# Designing a minibinder against RsfS

The target is the ribosomal silencing factor RsfS from Dethiosulfovibrio.

Target sequence: MEYSKQADSVAKAVSDKRGNDVTIMDVREGSTIAEEFVVVTANSDVHMKTLCEAASDALEDLGVSHTVEGQTSSMWRLIDAGYLLVHVFSSRGREFYDLERIWGDHPHIKLENKD

Starting binder sequence: EDEDDDDDDYDRFERRLMSLMTRVFELIGSRDLDDEEIIERLEEIFEEIMELIAETENEDILEDAYDAAEYLEFILRKIRRRIRARDDDEEEDD

The predicted pose of the binder on its target:
């Protein structure tokens, strides 16, 4: 209710693939580039690819157009779905870019992966 | 000689790069600036990253700086597309 179907579906998809620290951020009041972020941390380059594929598949199932950026980066991949940006970080990238420290006071929901 | 200062310079470059990326996220989360002002500030940060690249030979710093520059280029493209879409709407408001 507080976040879009696209954000919820992506967050669930990356959580199902064991993405770490999955967070949905409502950035409508403080972002020029999106209304929502989904942020997830991967354990490896292969895991980053898996998470990106899961997010993309979730968006395709909803009929949502998107593009993928950062395929040459070791720290991040970004799925641009218009009003939703999905950030897939390595552990190093998550610490370096640390979006939660910057937007931690904005509305957000953190999903936990139970292992 | 000046070789001991290299460790201090490395820490300074690392902190500078991290501070620049913090500024990027603060700018795209800002409520006080319009898109054109955000682009100007982001372009200034891009130039600072390129200066950092020119000032160091540390491969770890260079890798991070090029990574950050690529992310910032994406941000700039997205904001510019937003401005272009807004300008098209304004042409219809006679």
């Amino acid at each position: 209710m507080e976040y879009s179907k696209q954000a919820d579906s992506v967050a669930k998809a990356v959580s199902d693939k064991r993405g770490n620290d999955v967070t949905i951020m409502d950035v409508r009041e403080g972002s020029t580039i999106a209304e929502e972020f989904v942020v997830v941390t991967a354990n490896s380059d292969v895991h980053m690819k898996t998470l990106c594929e899961a997010a993309s598949d979730a968006l395709e199932d909803l009929g949502v157009s998107h593009t993928v950026e950062g395929q040459t980066s070791s720290m991040w991949r970004l799925i641009d779905a218009g009003y939703l940006l999905v950030h897939v970080f390595s552990s190093r990238g998550r610490e370096f870019y640390d979006l939660e420290r910057i937007w931690g006071d904005h509305p957000h929901i953190k999903l936990e992966n139970k292992d | 000689e000046d070789e001991d200062d290299d460790d201090d310079d490395y820490d300074r470059f690392e902190r500078r790069l991290m501070s620049l990326m913090t500024r990027v996220f603060e700018l795209i989360g800002s409520r006080d600036l319009d898109d054109e002002e955000i682009i100007e500030r982001l372009e200034e940060i891009f130039e600072e990253i390129m200066e950092l690249i020119a000032e160091t030979e540390n491969e770890d710093i260079l890798e991070d700086a090029y990574d950050a520059a690529e992310y910032l280029e994406f941000i700039l493209r997205k904001i510019r597309r937003r401005i272009r879409a807004r300008d098209d709407d304004e042409e219809e408001d006679d």

All structures and binding effects described here come from computed predictions, and none has been measured.

## Arg77Gln and Lys78Asn

Problem: What happens with glutamine in place of Arg77 and asparagine in place of Lys78, in the binder's third helix?

Solution: Predicted binding is weaker, so the starting design remains the reference. Arg77 forms a salt bridge with the target's Glu69, while Lys78 pairs with the target's Asp80 and hydrogen-bonds to its Gly82 backbone. The mutant cannot be placed reliably, but removing two positive charges opposite acidic residues is a plausible cause.

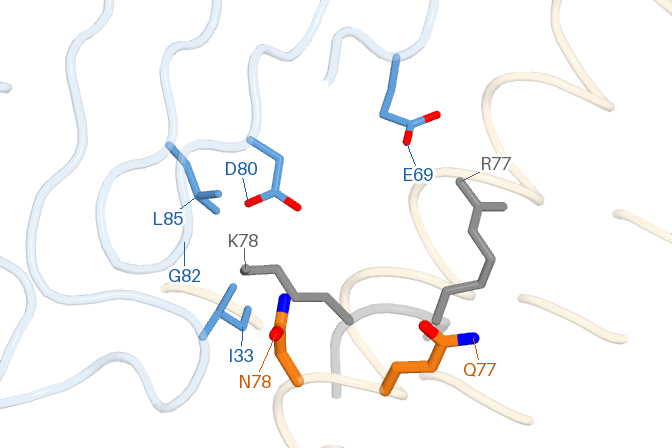
Positions 77 and 78 change to glutamine and asparagine near target Glu69 and Asp80, with old side chains gray, new ones orange and target residues blue. Throughout, dashed lines are the polar contacts of just the one model drawn; the text counts only contacts that most of the models share.

## Gly29Ala and Ile79His

Problem: How does the binder fare with alanine in place of Gly29, in the first helix, and histidine in place of Ile79, in the third?

Solution: Predicted affinity increases, and this mutant becomes the reference. Alanine's methyl group rests on the target's Trp103, which glycine only grazes. His79 trades packing on the target's Ile33 for a hydrogen bond to its Thr32, and binder Arg81 gains a salt bridge to target Asp80. Either replacement could be responsible.

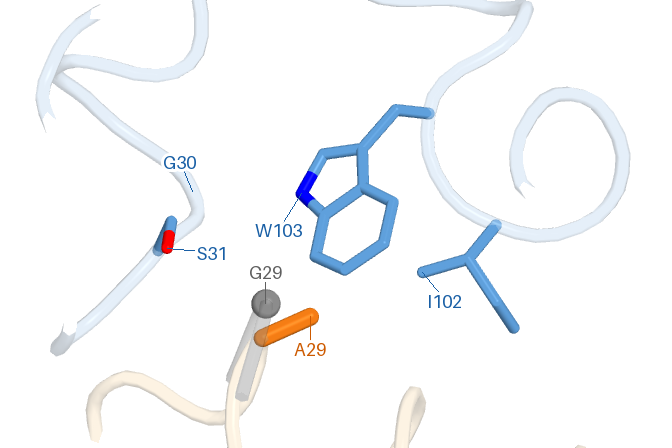
Alanine replaces Gly29 beside target Ile102 and Trp103.

## Met18Leu and Glu26Trp

Problem: What follows from leucine in place of Met18 and tryptophan in place of Glu26, both in the first helix?

Solution: The pair is predicted to weaken binding greatly and is dropped. Leucine keeps methionine's contact with the target's Phe96, while the bulky tryptophan only brushes the target's Ile102, where glutamate packs. These modest differences do not explain so large a loss.

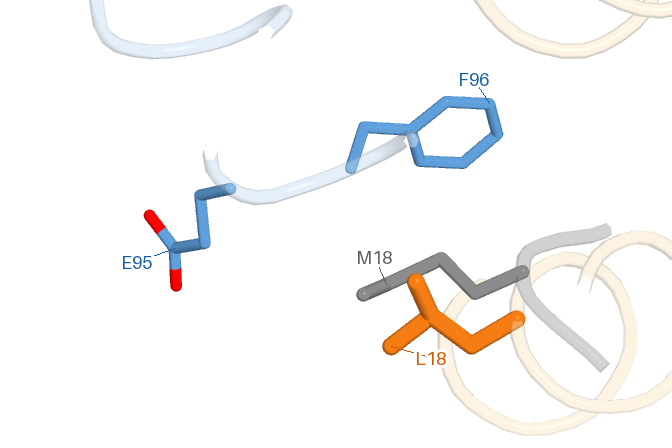
Leucine replaces Met18 near target Glu95 and Phe96.

## Glu14Arg, Phe25Leu, Asp67Met and Arg77Ala

Problem: Consider arginine in place of Glu14, leucine in place of Phe25, methionine in place of Asp67 and alanine in place of Arg77. How do they combine?

Solution: Predicted affinity is lower, and the reference stands. Arg14 brings positive charge close to the target's Arg92, and Ala77 gives up the salt bridge to its Glu69. Leu25 loses touch with target Trp103. Met67 packs broadly but forfeits the hydrogen bond to target Ser73. The added packing apparently cannot offset these losses.

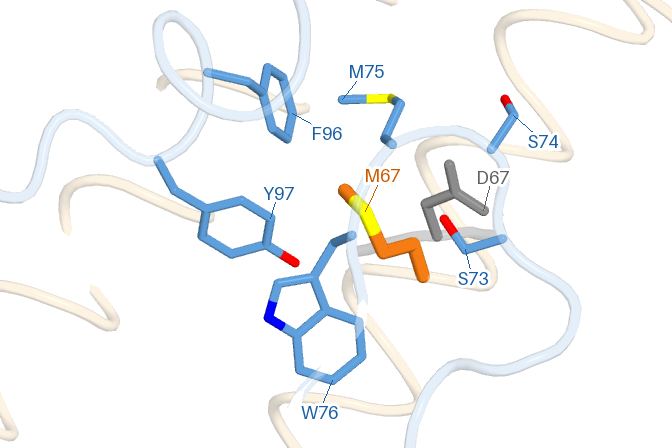
Methionine replaces Asp67 among target Ser73, Met75, Trp76 and Tyr97.

## Phe25Gln and Glu63Met

Problem: What is the effect of glutamine in place of Phe25 and methionine in place of Glu63, one in each contacting helix?

Solution: Predicted binding is about the same, so neither is kept. Phe25 lies against the target's Tyr97, Leu99, Ile102 and Trp103, whereas glutamine reaches only Leu99 and Ile102. New hydrogen bonds, from binder Thr22 to target Asp98 and binder Asp35 to target Thr32, may compensate. Position 63 has little contact either way.

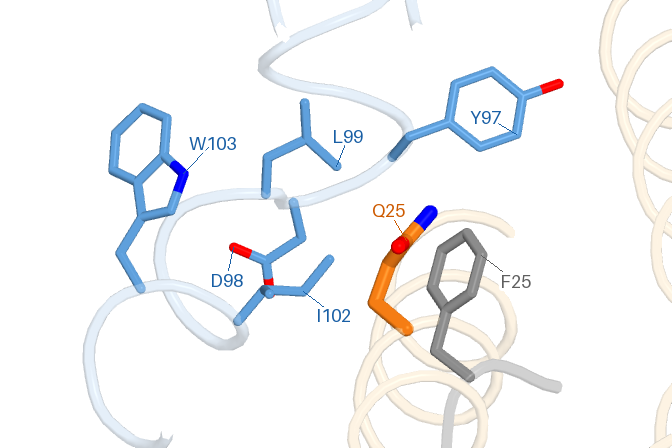
Glutamine replaces Phe25 near target Tyr97, Leu99, Ile102 and Trp103.

## Phe25Ala and Ala68Thr

Problem: What about alanine in place of Phe25, with threonine in place of Ala68 in the third helix?

Solution: This combination is expected to hurt and is set aside. Of phenylalanine's hydrophobic partners on the target, alanine retains only Ile102. Thr68, like the alanine before it, hardly meets the target's Phe96 and Tyr97, so the uncovered patch at position 25 seems the likelier cause.

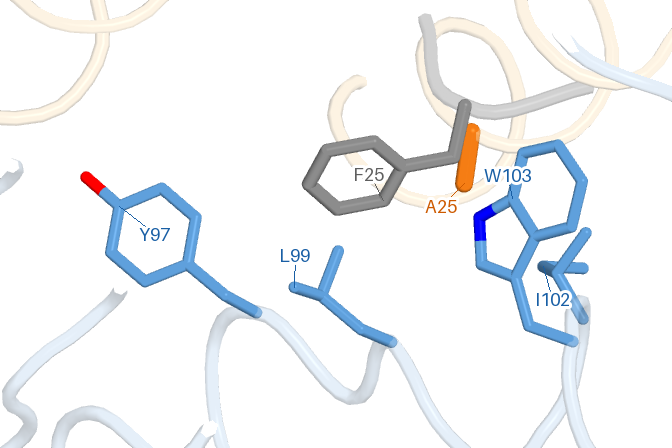
Alanine replaces Phe25 opposite target Tyr97, Leu99, Ile102 and Trp103.

## Met18Phe and Arg31Leu

Problem: Does anything change with phenylalanine in place of Met18 and leucine in place of Arg31, in the loop after the first helix?

Solution: Predicted affinity is essentially unchanged, and the reference stays. Phe18 keeps the target's Phe96 and also reaches its Arg101. Leu31 exchanges a salt bridge and hydrogen bond with target Glu29 for packing along that loop as far as Thr32. Gains and losses may cancel.

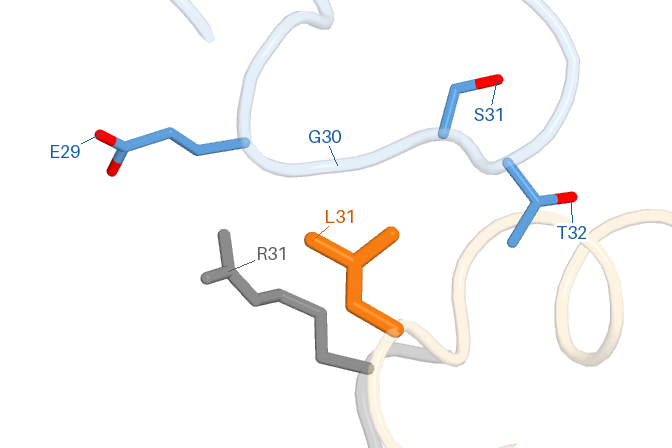
Leucine replaces Arg31 along the target loop from Glu29 to Thr32.

## Phe25Glu, Ala29Met, Glu70Asp and Lys78Gln

Problem: Take glutamate in place of Phe25, methionine in place of Ala29, aspartate in place of Glu70 and glutamine in place of Lys78. What results?

Solution: Predicted binding is much weaker, and all four are discarded. Glu25 sets a charge against the target's hydrophobic Leu99 and Ile102, probably at a cost. Met29 finds new partners, including target Phe37 and His106, but leaves Trp103. The shorter Asp70 loses the hydrogen bond to target Thr72, and neutral Gln78 loses the salt bridge to target Asp80. No single culprit can be isolated.

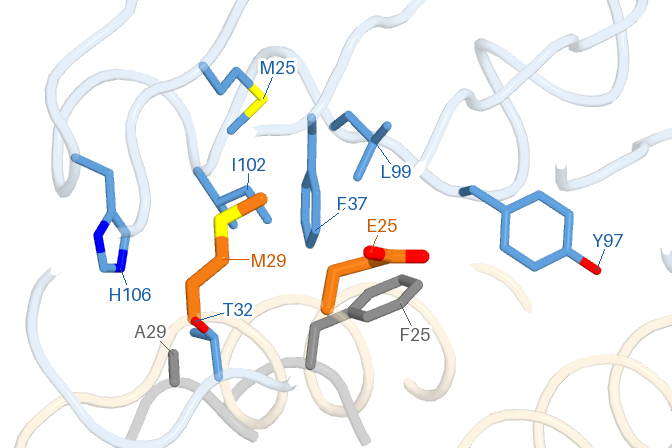
Glutamate replaces Phe25 and methionine replaces Ala29 near target Phe37, Leu99, Ile102 and His106.

## Ile28Val and Asp67Ser

Problem: How does the binder respond to valine in place of Ile28, late in the first helix, and serine in place of Asp67, in the third?

Solution: The pair is predicted to strengthen binding and becomes the reference. Val28 preserves the backbone hydrogen bonds to the target's Thr32 and the packing on its Ile33 and Trp103, and adds its Ser31. Ser67 keeps the hydrogen bond to target Ser73 and gains bonds to Trp76, while giving up Met75 and Tyr97. Smaller side chains may fit both sites better, though their contributions cannot be separated.

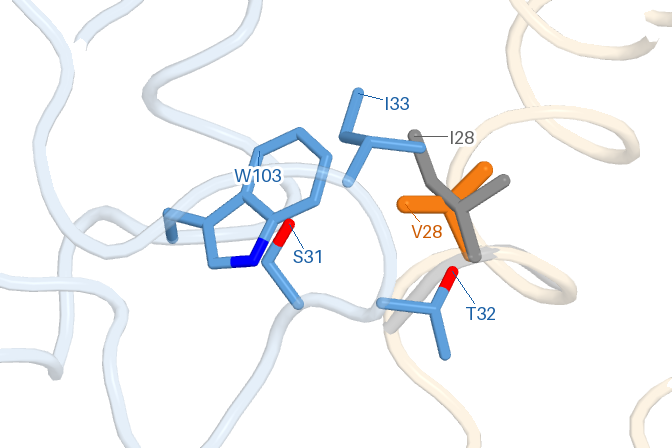
Valine replaces Ile28 beside target Ser31, Thr32, Ile33 and Trp103.

## Leu17Ile, Phe25Val, Glu70Phe and Lys78Leu

Problem: What comes of isoleucine in place of Leu17, valine in place of Phe25, phenylalanine in place of Glu70 and leucine in place of Lys78?

Solution: Predicted affinity decreases sharply, so the reference holds. The mutant has no trustworthy bound arrangement, leaving only inference. Phenylalanine and leucine cannot reproduce the side-chain bonds of Glu70 to target Thr72 or Lys78 to target Asp80. Isoleucine and valine, which branch close to the backbone, may also fit poorly against the target's Phe96 and Tyr97.

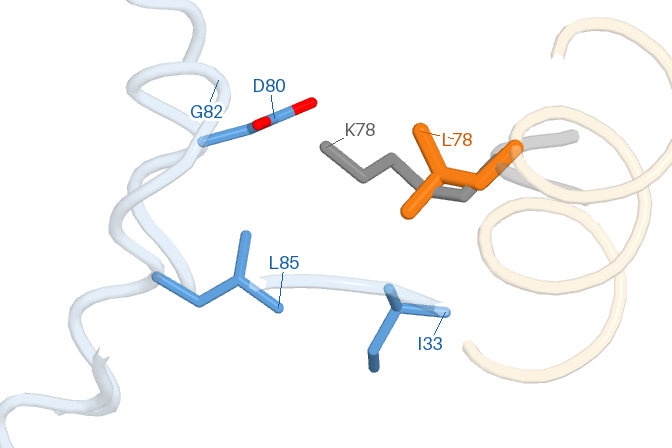
Leucine replaces Lys78 near target Ile33, Asp80 and Gly82, with the mutant overlaid on the reference pose.

## Arg31Val and Glu70Gly

Problem: What do valine in place of Arg31 and glycine in place of Glu70 do together?

Solution: Predicted binding is weaker, and neither is retained. Arg31 only skims the target in this reference, as does valine. Glycine, however, removes the hydrogen bonds to the target's Gly70 backbone and Thr72, along with most packing on its Trp76. It also tends to destabilize helices, making position 70 the stronger suspect.

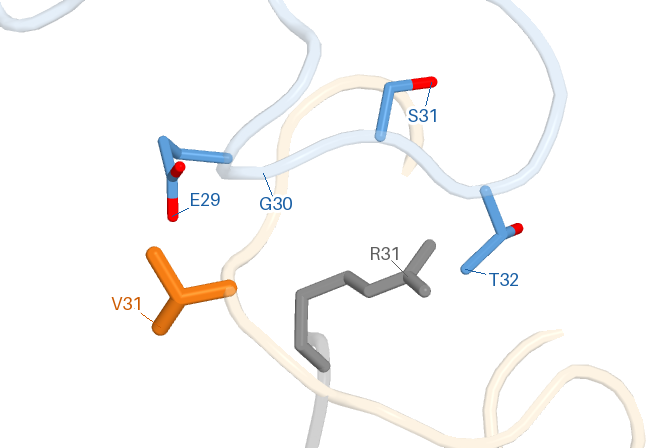
Valine replaces Arg31 near target Glu29 and Gly30.

## Phe25Asn, Glu26Lys, Glu70Tyr and Arg82Pro

Problem: Suppose the binder has asparagine in place of Phe25, lysine in place of Glu26, tyrosine in place of Glu70 and proline in place of Arg82. How does it compare?

Solution: The set is expected to hurt badly and is dropped. Asn25 hydrogen-bonds to the target's Tyr97 backbone but loses Trp103, while Lys26 packs on target Ile102. Tyr70 still touches target Trp76, without glutamate's hydrogen bonds. Proline, a helix breaker, loses arginine's bond to target Thr32, and binder Val28 loses its bonds there too. The damage probably has several sources.

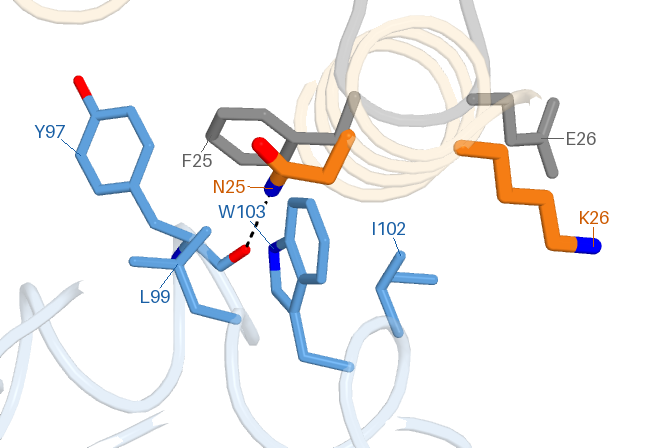
Asparagine replaces Phe25 and lysine replaces Glu26 near target Tyr97, Leu99 and Ile102.

## Met21Ala and Phe25Leu

Problem: What is the result of alanine in place of Met21 and leucine in place of Phe25, a helical turn apart?

Solution: Predicted affinity holds roughly level, and the reference is unchanged. Ala21 still meets the target's Tyr97 and touches its Phe96. Leucine here covers the same target residues as phenylalanine, which suggests that this patch does not need an aromatic ring.

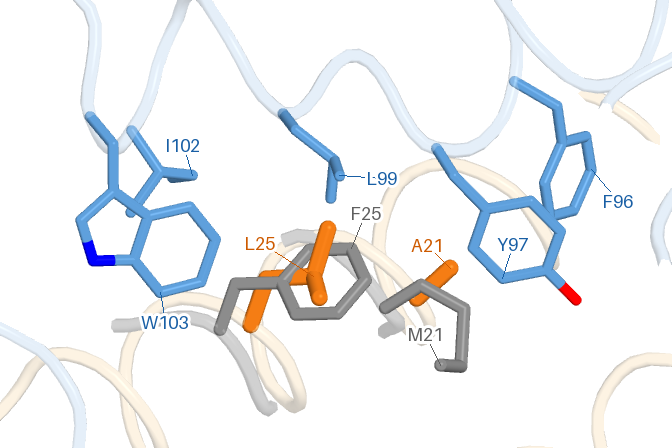
Alanine replaces Met21 and leucine replaces Phe25 opposite target Phe96, Tyr97 and Trp103.

## Ile75Tyr and Lys78Val

Problem: How does the third helix take tyrosine in place of Ile75 and valine in place of Lys78?

Solution: Predicted affinity is far lower, so both are discarded. Tyrosine, though larger, contacts only the target's Ile33, as isoleucine does. Valine also touches Ile33 but loses the salt bridge to target Asp80 and the hydrogen bonds to the Ile33 and Gly82 backbones. Lysine's long reach and charged tip probably matter, although crowding by tyrosine is also possible.

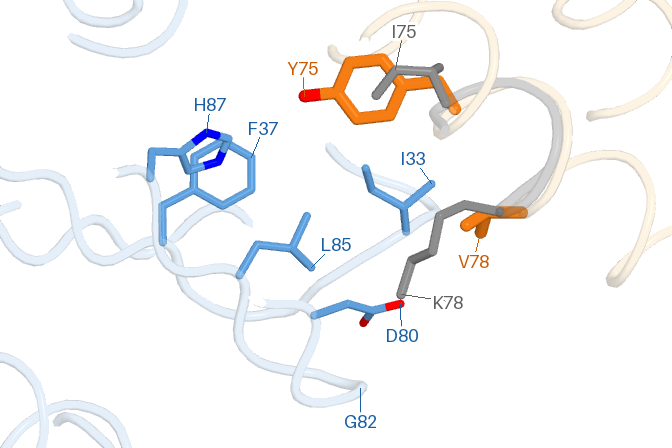
Tyrosine replaces Ile75 and valine replaces Lys78 near target Ile33, Asp80 and Gly82.

## Thr22Gln and Phe74Ile

Problem: What happens with glutamine in place of Thr22, in the first helix, and isoleucine in place of Phe74, in the third?

Solution: These replacements are predicted to weaken binding and are not kept. Gln22 adds hydrogen bonds to the target's Phe96 and Tyr97 backbones, where threonine makes none. But Phe74 spans the target's strand residues Glu69, Leu78, Asp80 and Leu85, and isoleucine retains only Glu69. The binder shifts and its Glu14 and Leu17 leave target Phe96, so the ring may help to hold the pose.

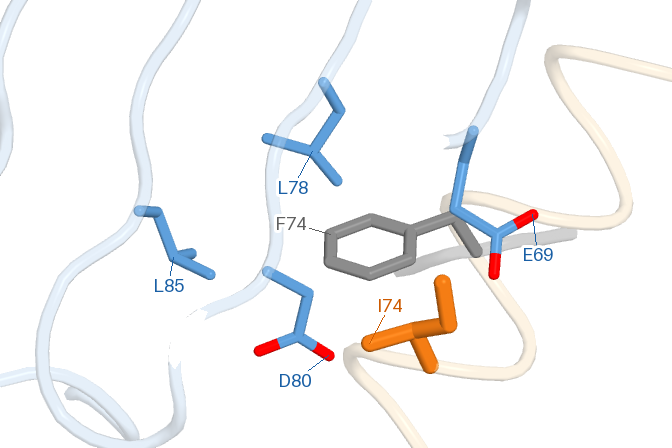
Isoleucine replaces Phe74 over target Glu69, Leu78, Asp80 and Leu85.

## Val28Leu and Ala68Ile

Problem: What is the effect of two larger side chains, leucine in place of Val28 and isoleucine in place of Ala68?

Solution: Predicted affinity decreases, and the reference stays. Leu28 still packs on the target's Ile33 and Trp103 but loses Ser31 and the backbone hydrogen bonds to Thr32. Ile68 gains target Phe96, while binder Arg81 loses its salt bridge. The added bulk may hold the binder away from the target's loop.

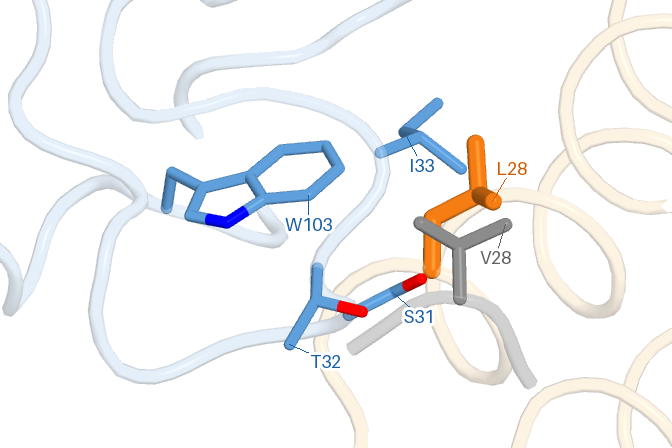
Leucine replaces Val28 beside target Ser31, Thr32, Ile33 and Trp103.

## Glu1Ser, Asp4Gly, Thr22Phe and Phe25Leu

Problem: What follows from serine in place of Glu1, glycine in place of Asp4, phenylalanine in place of Thr22 and leucine in place of Phe25?

Solution: Predicted binding is stronger, and this mutant becomes the reference. Positions 1 and 4, in the binder's tail, make no lasting contact before or after. Phe22 lies against the target's Arg101 and Ile102, which threonine scarcely reaches. Leu25 keeps target Leu99, Ile102 and Trp103 but loses Tyr97, and binder Met21 gains target Phe96. The new ring is a likely contributor, though it is never tested alone.

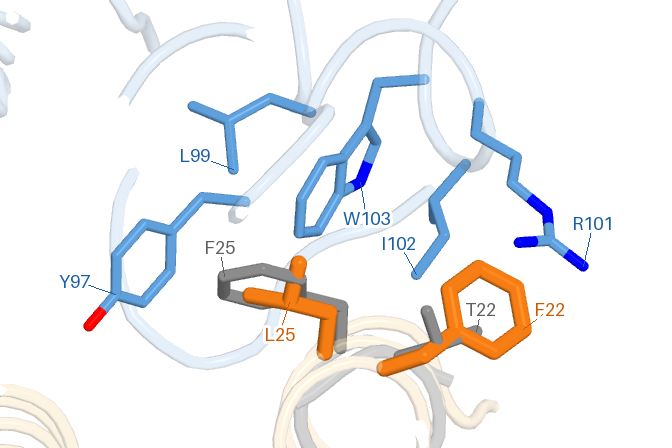
Phenylalanine replaces Thr22 and leucine replaces Phe25 near target Leu99, Arg101, Ile102 and Trp103.

## The best design and what RsfS wants

This last reference is the best design, with a confidently modelled interface and much higher predicted affinity than the start. It carries Ser1, Gly4, Phe22, Leu25, Val28, Ala29, Ser67 and His79.

Final binder sequence: SDEGDDDDDYDRFERRLMSLMFRVLELVASRDLDDEEIIERLEEIFEEIMELIAETENEDILEDAYSAAEYLEFILRKHRRRIRARDDDEEEDD

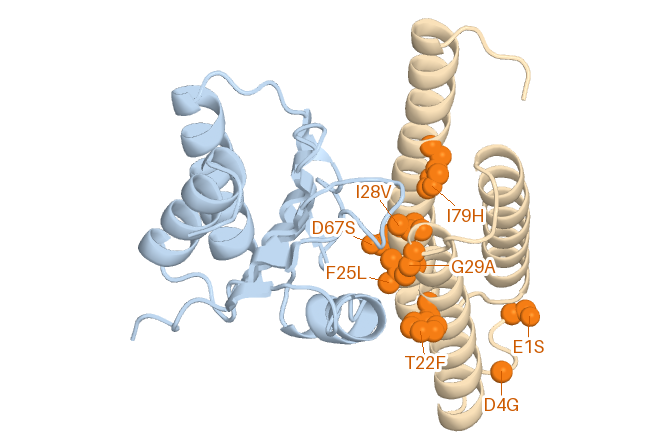
The final complex shows the target in pale blue, the binder in pale orange and the changed side chains as orange spheres.

The predictions favor a hydrophobic face on the binder's first helix. Leu17, Met18 and Met21 cover the target's Phe96, while Phe22 and leucine or phenylalanine at 25 cover the region around its Ile102. Compact Val28 and Ala29 suit the target's Trp103, with the Val28 backbone bonded to its Thr32.

On the third helix, they favor the aromatic Tyr71 and Phe74 over the target's strands, surrounded by polar partners. Ser67 and Glu70 hydrogen-bond around target Thr72, Ser73 and Trp76, and His79 and Arg82 bond to target Thr32. Positive Arg77, Lys78 and Arg81 meet target Glu69 and Asp80, while acidic Glu14 and Asp64 meet target Arg92.

Because every mutant combines replacements, these preferences are inferences. The predictions argue most consistently against replacing the binder's Glu70, Arg77 or Lys78. They also caution against losing the ring at 74, putting a very small or charged residue at 25, adding bulk at 28 and 68 together, and placing positive charge beside the target's Arg92.